# Side-chain swaps in a minibinder against a Thorarchaeota zinc-ribbon protein

The target is a zinc-ribbon domain-containing protein from a Thorarchaeota archaeon.

Target sequence: MLYLIAGTNRAVKLESDDVHRLESDTKKPVEEMDEEELVEAMERLGIRSISLTDEEKQLVLVVCPYCGHKNEQGITKCEKCGASV

Starting minibinder: GRERILYRAYLPDGNVYIWERDRIVRGDRVRVRYRQRRYDPNGDFIMLRFLEDEEQFMRIIRLNNAEPFETIREQ

Here is the predicted structure of the unmutated complex.
Amino acid sequence: MLYLIAGTNRAVKLESDDVHRLESDTKKPVEEMDEEELVEAMERLGIRSISLTDEEKQLVLVVCPYCGHKNEQGITKCEKCGASV
Amino acid sequence: GRERILYRAYLPDGNVYIWERDRIVRGDRVRVRYRQRRYDPNGDFIMLRFLEDEEQFMRIIRLNNAEPFETIREQ
Repeated sequence: MLYLIAGTNRAVKLESDDVHRLESDTKKPVEEMDEEELVEAMERLGIRSISLTDEEKQLVLVVCPYCGHKNEQGITKCEKCGASV
Repeated sequence: GRERILYRAYLPDGNVYIWERDRIVRGDRVRVRYRQRRYDPNGDFIMLRFLEDEEQFMRIIRLNNAEPFETIREQ
């Protein structure tokens, strides 16, 4: 199971089978892809995010690099200090 | 050429963060990419985050007391 935080800090949940399909298509581990390559491969293969449970949403919280506040996915500015995340 | 600098922090819950600054120079073009990876206590990869710029990257490195542990240079 892979959790991707990309673009505007949005979490994407992928099953292992879908990760394997992405790696086979691009011929490299997902860890070595850049964001554009990964998003394009997902679109090419028709791979979409699985819905996150409430517990999984806590796992993917975005930690503010300035103040350490744990923010919900999808934000662009920290809710506590206003710094870009 | 290409230069990859890797930083690592071990967390109290047993998770491991690995950060990478990946600088690629081809002719007169320079691209720098910043990534954060998270592994669970069993060593399984569980999260990839693309970071936007060096300022964000270095703040996160400092916040986590991460230490450089590997530098890979090509050409």

All structures and changes in binding described here are predictions, not measurements.

## The paired strand and its flanks

The first design, F45E+M47E, is inferior by the score to the starting binder, which remains the running best. Binder F45 originally rests against target L2 and E31, while M47, on the binder's fourth strand, covers target Y3, I5 and V60. The variant cannot be placed reliably on the target. Two carboxylates probably suit this largely nonpolar surface poorly, although their effects cannot be separated.

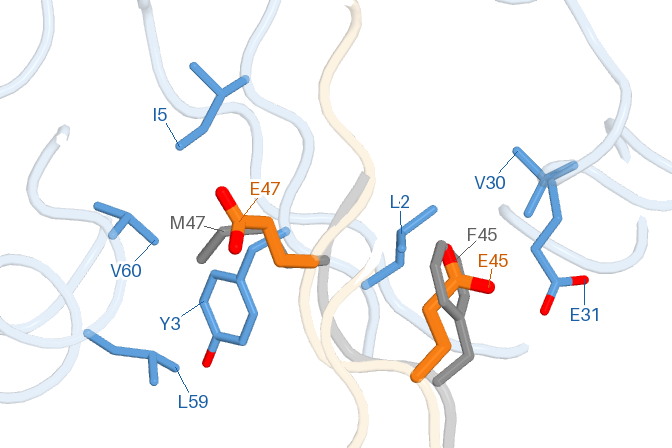
F45E+M47E overlaid on the earlier pose near target L2, Y3, I5 and E31, with old side chains gray, new ones orange and target residues blue. The close-ups each come from a single predicted structure, whose polar contacts are dashed; some don't hold up in repeat predictions, and the text doesn't count them.

With F50L+I60T, the modelled interface deteriorates. Binder F50 pairs its backbone with target I5 and lays its ring against A6, D34 and E35, while I60, in the binder's helix, meets target P65. Both replacements offer less nonpolar surface, a plausible cost, but the new binding geometry is uncertain.

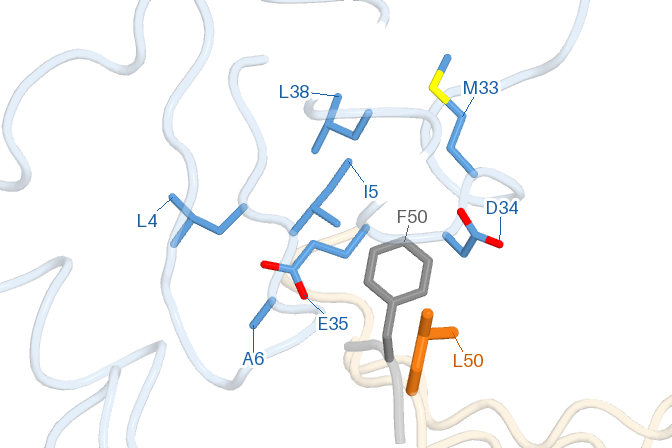
F50L beside target I5, A6, D34 and E35.

Q56M alone is also inferior by the score. The helix glutamine lies against target P65 and hydrogen-bonds to the backbone of V85. Methionine lacks the amide for that bond, which may explain why no dependable arrangement emerges.

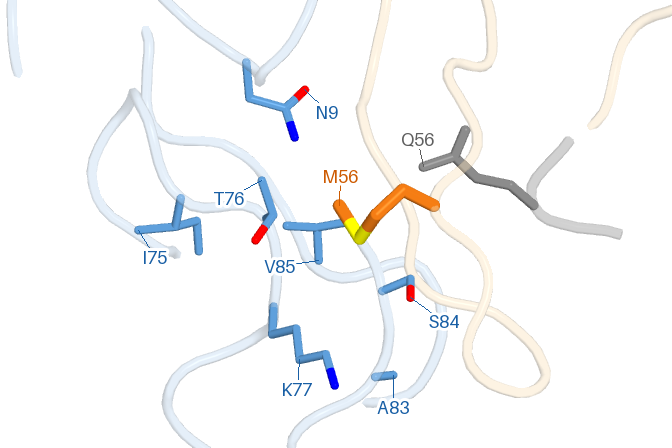
Q56M superimposed on the earlier pose, near target N9, S84 and V85.

R38Q+I46V makes the modelled interface deteriorate, so the starting binder stays. R38, on the binder's third strand, reaches the backbone of target L59 with a hydrogen bond, and binder I46 pairs with target Y3 through its main chain. Valine could in principle keep that pairing, whereas glutamine may be too short to replace arginine, but the variant's placement is too doubtful to tell.

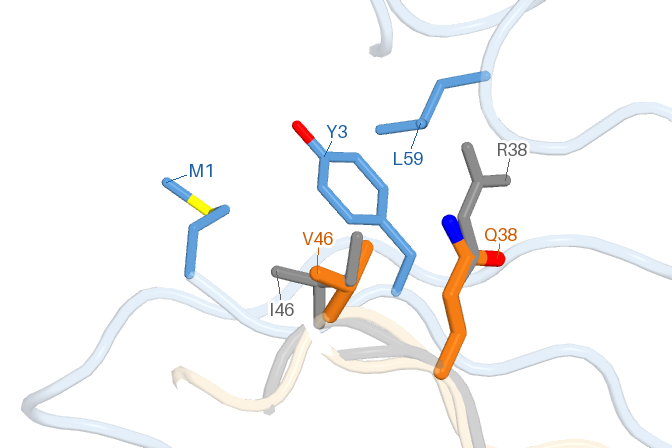
R38Q+I46V laid onto the earlier pose, with target M1, Y3 and L59.

With F45L+R49H, the modelled interface improves, and this design becomes the running best. Leucine preserves the contacts with target L2 and E31, so these need no aromatic ring. Histidine stays against target I5, as arginine did, and adds a hydrogen bond to the backbone of G7. Elsewhere, binder L48 gains contact with target V30, while binder R37 and R38 lose their bonds to the target backbone and F50 leaves target A6. The more compact pair may let the strand seat better, though neither swap can take sole credit.

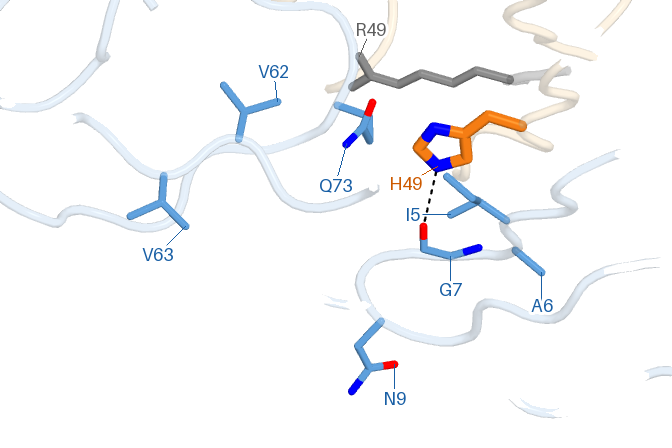
R49H among target I5, A6, G7 and N9.

## The sheet edge and adjoining loops

Y39R+E52Q is far inferior by the score. In the running best, binder Y39 hydrogen-bonds to target E31, and binder loop residue E52 sits against target G7. Arginine might seem a natural partner for a glutamate, yet the variant has no trustworthy pose. The tyrosine ring may hold its bonding group in a way that a flexible chain cannot, but E52Q could also contribute.

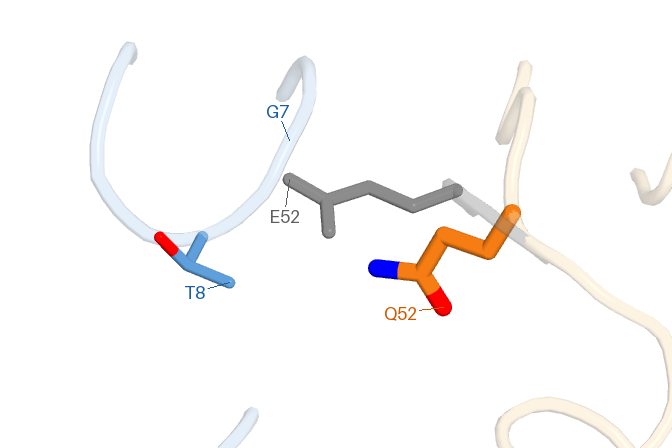
E52Q on the earlier pose, next to target G7 and T8.

The modelled interface deteriorates sharply with H49W+N64T. Both original residues hydrogen-bond to the target backbone, H49 at G7 and the helix residue N64 at G74. Tryptophan may be too large for the space beside target I5, and threonine too short to reach G74. The variant's own contacts cannot be established.

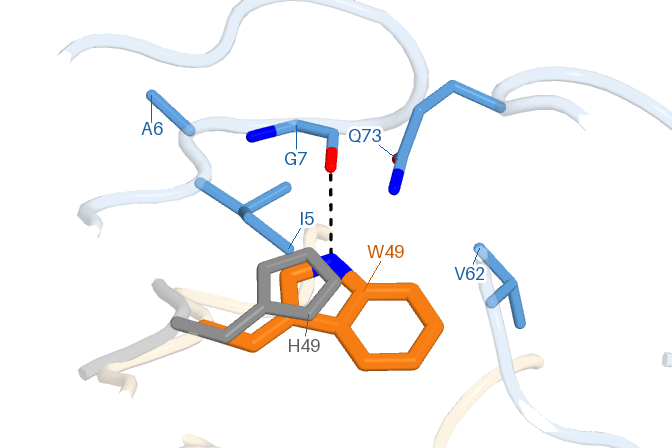
H49W near target I5, G7, V62 and Q73.

L48F+R59Q likewise proves far inferior by the score. Binder L48 is central to the strand pairing, with backbone bonds to target Y3 and I5 and a side chain nestled against L4 and V30. Binder R59 forms a salt bridge with target E79. Crowding by the phenyl ring and loss of the positive charge are both possible causes, and there is no reliable pose to distinguish them.

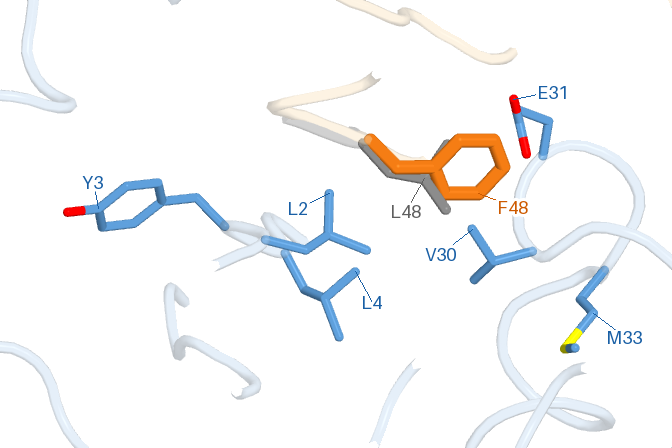
L48F overlaid on the earlier pose, facing target L2, L4 and V30.

The single swap I46Y causes a large deterioration of the modelled interface and leaves the binder's position unresolved. Isoleucine engages target Y3 only through backbone hydrogen bonds, which tyrosine could also make, so the contacts do not explain the loss. A compact, β-branched side chain may help to hold this end of the strand in shape.

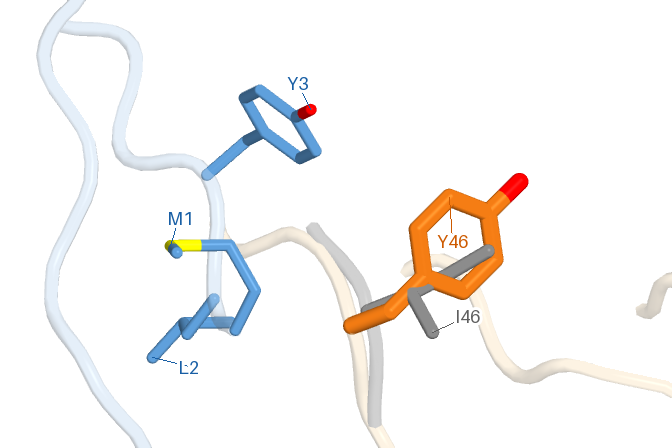
I46Y placed on the earlier pose beside target M1, L2 and Y3.

## The helix face

Q56M+L63E leaves the modelled interface about level and is not carried forward. In the running best, binder Q56 hydrogen-bonds to target E72, while binder L63 touches target I75 and makes a backbone bond to T76. In the variant, M56 meets target P65 and E63 meets target G68, suggesting that the helix trades one set of contacts for a comparable one. Q56M was harmful on its own, but here both the background and the accompanying swap differ.

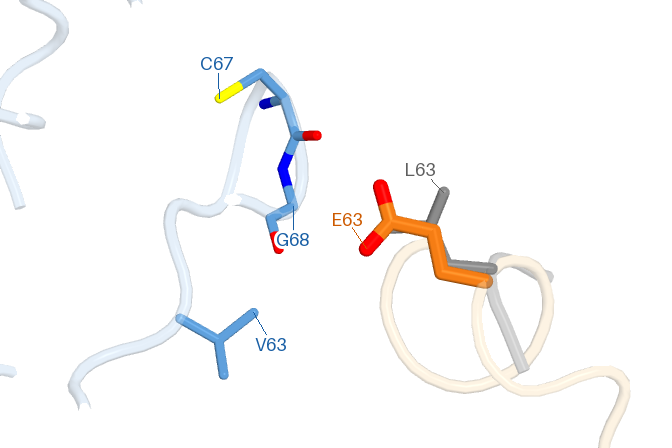
L63E near target V63, C67 and G68, with the old binder laid onto the new pose.

I60T is essentially equivalent by the score, and the running best is retained. Here the isoleucine only grazes target E72, Q73 and G74, so there seems to be little to lose. Threonine makes no lasting contact, and binder R35 gives up its bond to the backbone of target E32. This tolerance hints that F50L was the costlier half of F50L+I60T, although I60 then lay against target P65.

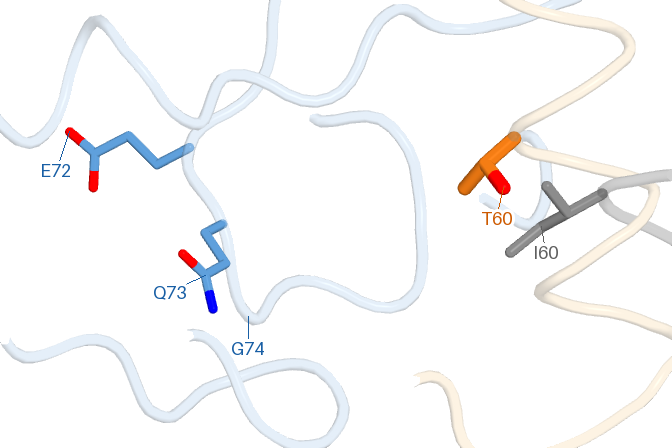
I60T opposite target E72, Q73 and G74.

## The strands and loops around the target's termini and acidic patch

With L48V+F50E, the modelled interface deteriorates severely, and no credible pose remains. Binder F50 in the running best pairs with the backbone of target I5 and G7, its ring lying against D34, E35 and L38. Glutamate would replace that packing with a negative charge beside two acidic residues. Valine at binder position 48 may also fall short of target L4 and V30.

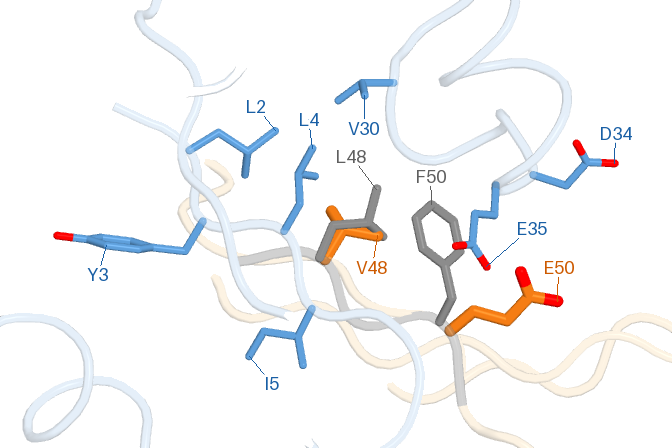
L48V+F50E on the earlier pose, with target L4, I5, V30, D34 and E35.

L45F+N64D is far inferior by the score. Binder L45 contacts target L2 and E31, and binder N64 bonds to the backbone of target G74. Where their replacements sit is unclear. Phenylalanine was accommodated in the starting binder, which casts some suspicion on aspartate, since it cannot donate a hydrogen bond as asparagine does. However, restoring F45 may also undo part of the earlier gain.

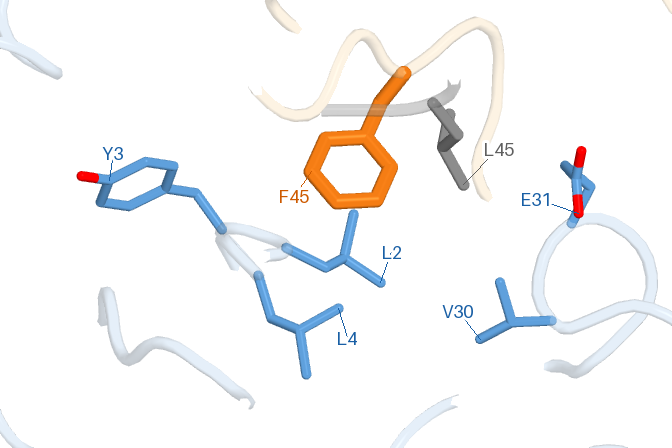
L45F superimposed on the earlier pose near target L2, V30 and E31.

With E52R, the modelled interface improves greatly, giving a new running best. Glutamate touched only target G7. Arginine keeps that contact, lies against the target's C-terminal V85 and hydrogen-bonds to its backbone. A long, positive hydrogen-bond donor plausibly suits this chain end much better than an acid does. The binder's helix gains contacts too: E55 hydrogen-bonds to target Y66, R59 leans on the same tyrosine, and I60 returns to target P65.

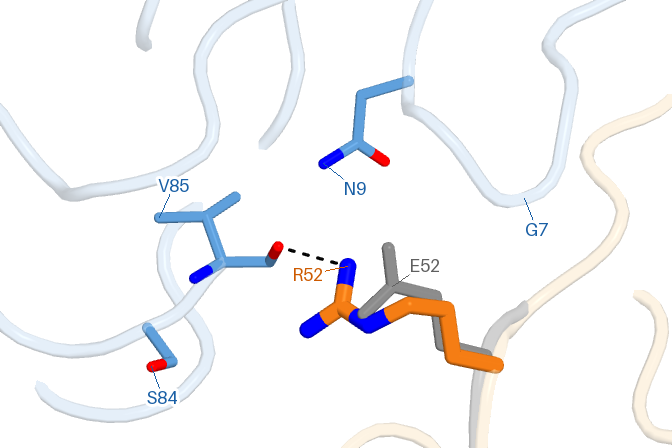
E52R with target G7, N9, S84 and V85, the old binder overlaid on the new pose.

H49D+R52F is far inferior to this running best by the score. Binder H49 now hydrogen-bonds to target N9, and aspartate loses that bond while remaining against I5. Phenylalanine gives up target V85 and merely brushes G7. The helix also loses the bond from E55 to target Y66 and the contact of L63 with target P65, and a new bond from binder R35 to the backbone of target E31 does not compensate. The lost polar links probably matter, though the share of each swap is unknown.

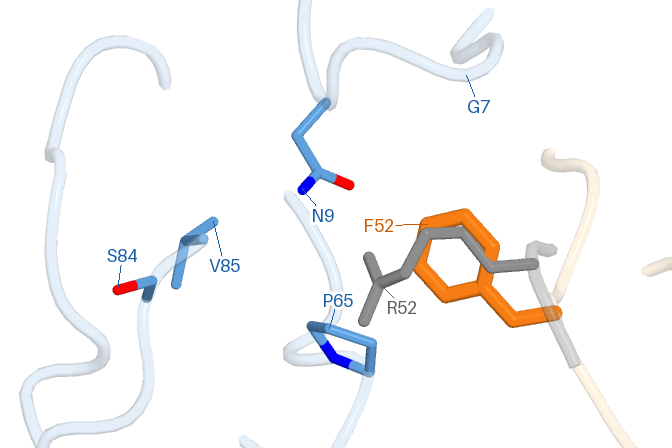
R52F near target G7, P65, S84 and V85.

R35K+D44E is superior by the score and is carried forward. Binder R35 hydrogen-bonds to the backbone of target M33, whereas lysine bonds to the backbones of both E31 and M33. Its compact ammonium group may fit better between their carbonyls. Binder position 44 has no persistent target contact before or after, which makes R35K the likelier cause, although it is not tested alone.

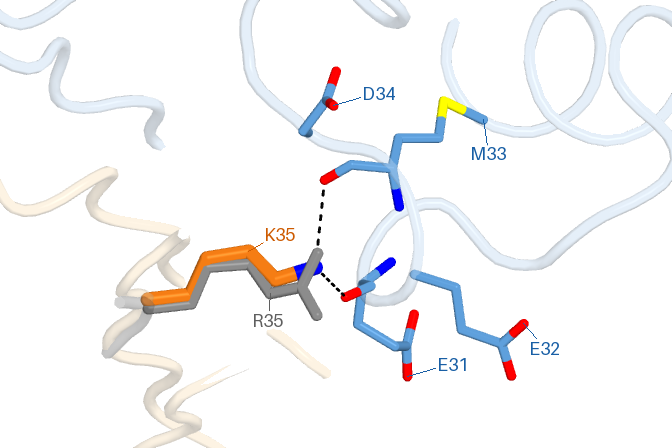
R35K beside target E31, E32, M33 and D34.

## The interface as a whole

The best design overall carries R35K+D44E+F45L+R49H+E52R. It is far superior to the starting binder by the score, and its interface is predicted with confidence.

Final sequence: GRERILYRAYLPDGNVYIWERDRIVRGDRVRVRYKQRRYDPNGELIMLHFLRDEEQFMRIIRLNNAEPFETIREQ

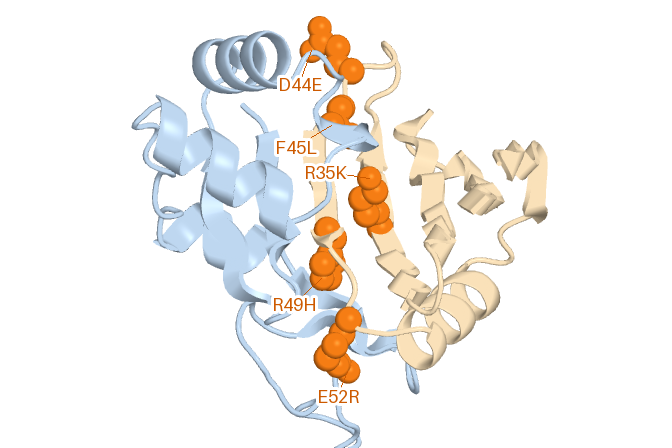
The final complex, with the target pale blue, the binder pale orange and side chains that differ from the start shown as orange spheres.

The predictions favor a binder whose fourth strand pairs with the target's N-terminal strand, through backbone bonds from positions 46, 48 and 50 to target Y3, I5 and G7. The preferred side chains here are hydrophobic: leucine at 45 and 48, isoleucine at 46, methionine at 47 and phenylalanine at 50.

Around this core, the models favor hydrogen-bond donors. Arginine at binder position 52, reaching target V85, has the clearest support. Histidine at 49, facing target N9, and lysine at 35, facing the backbone of target E31 and M33, each come from a favorable pair of swaps. Binder R31, R33 and Y39 complement the acidic target residues D34, E36 and E31, respectively. The binder's helix covers target P65 and Y66 with E55, Q56, R59, I60 and L63, though its contacts shift between designs.

The predictions disfavor tyrosine at binder position 46 and, on the less direct evidence of paired swaps, acidic residues at 45, 47, 49 or 50, bulkier aromatics at 48 or 49, phenylalanine in place of R52, and replacement of Y39 or N64.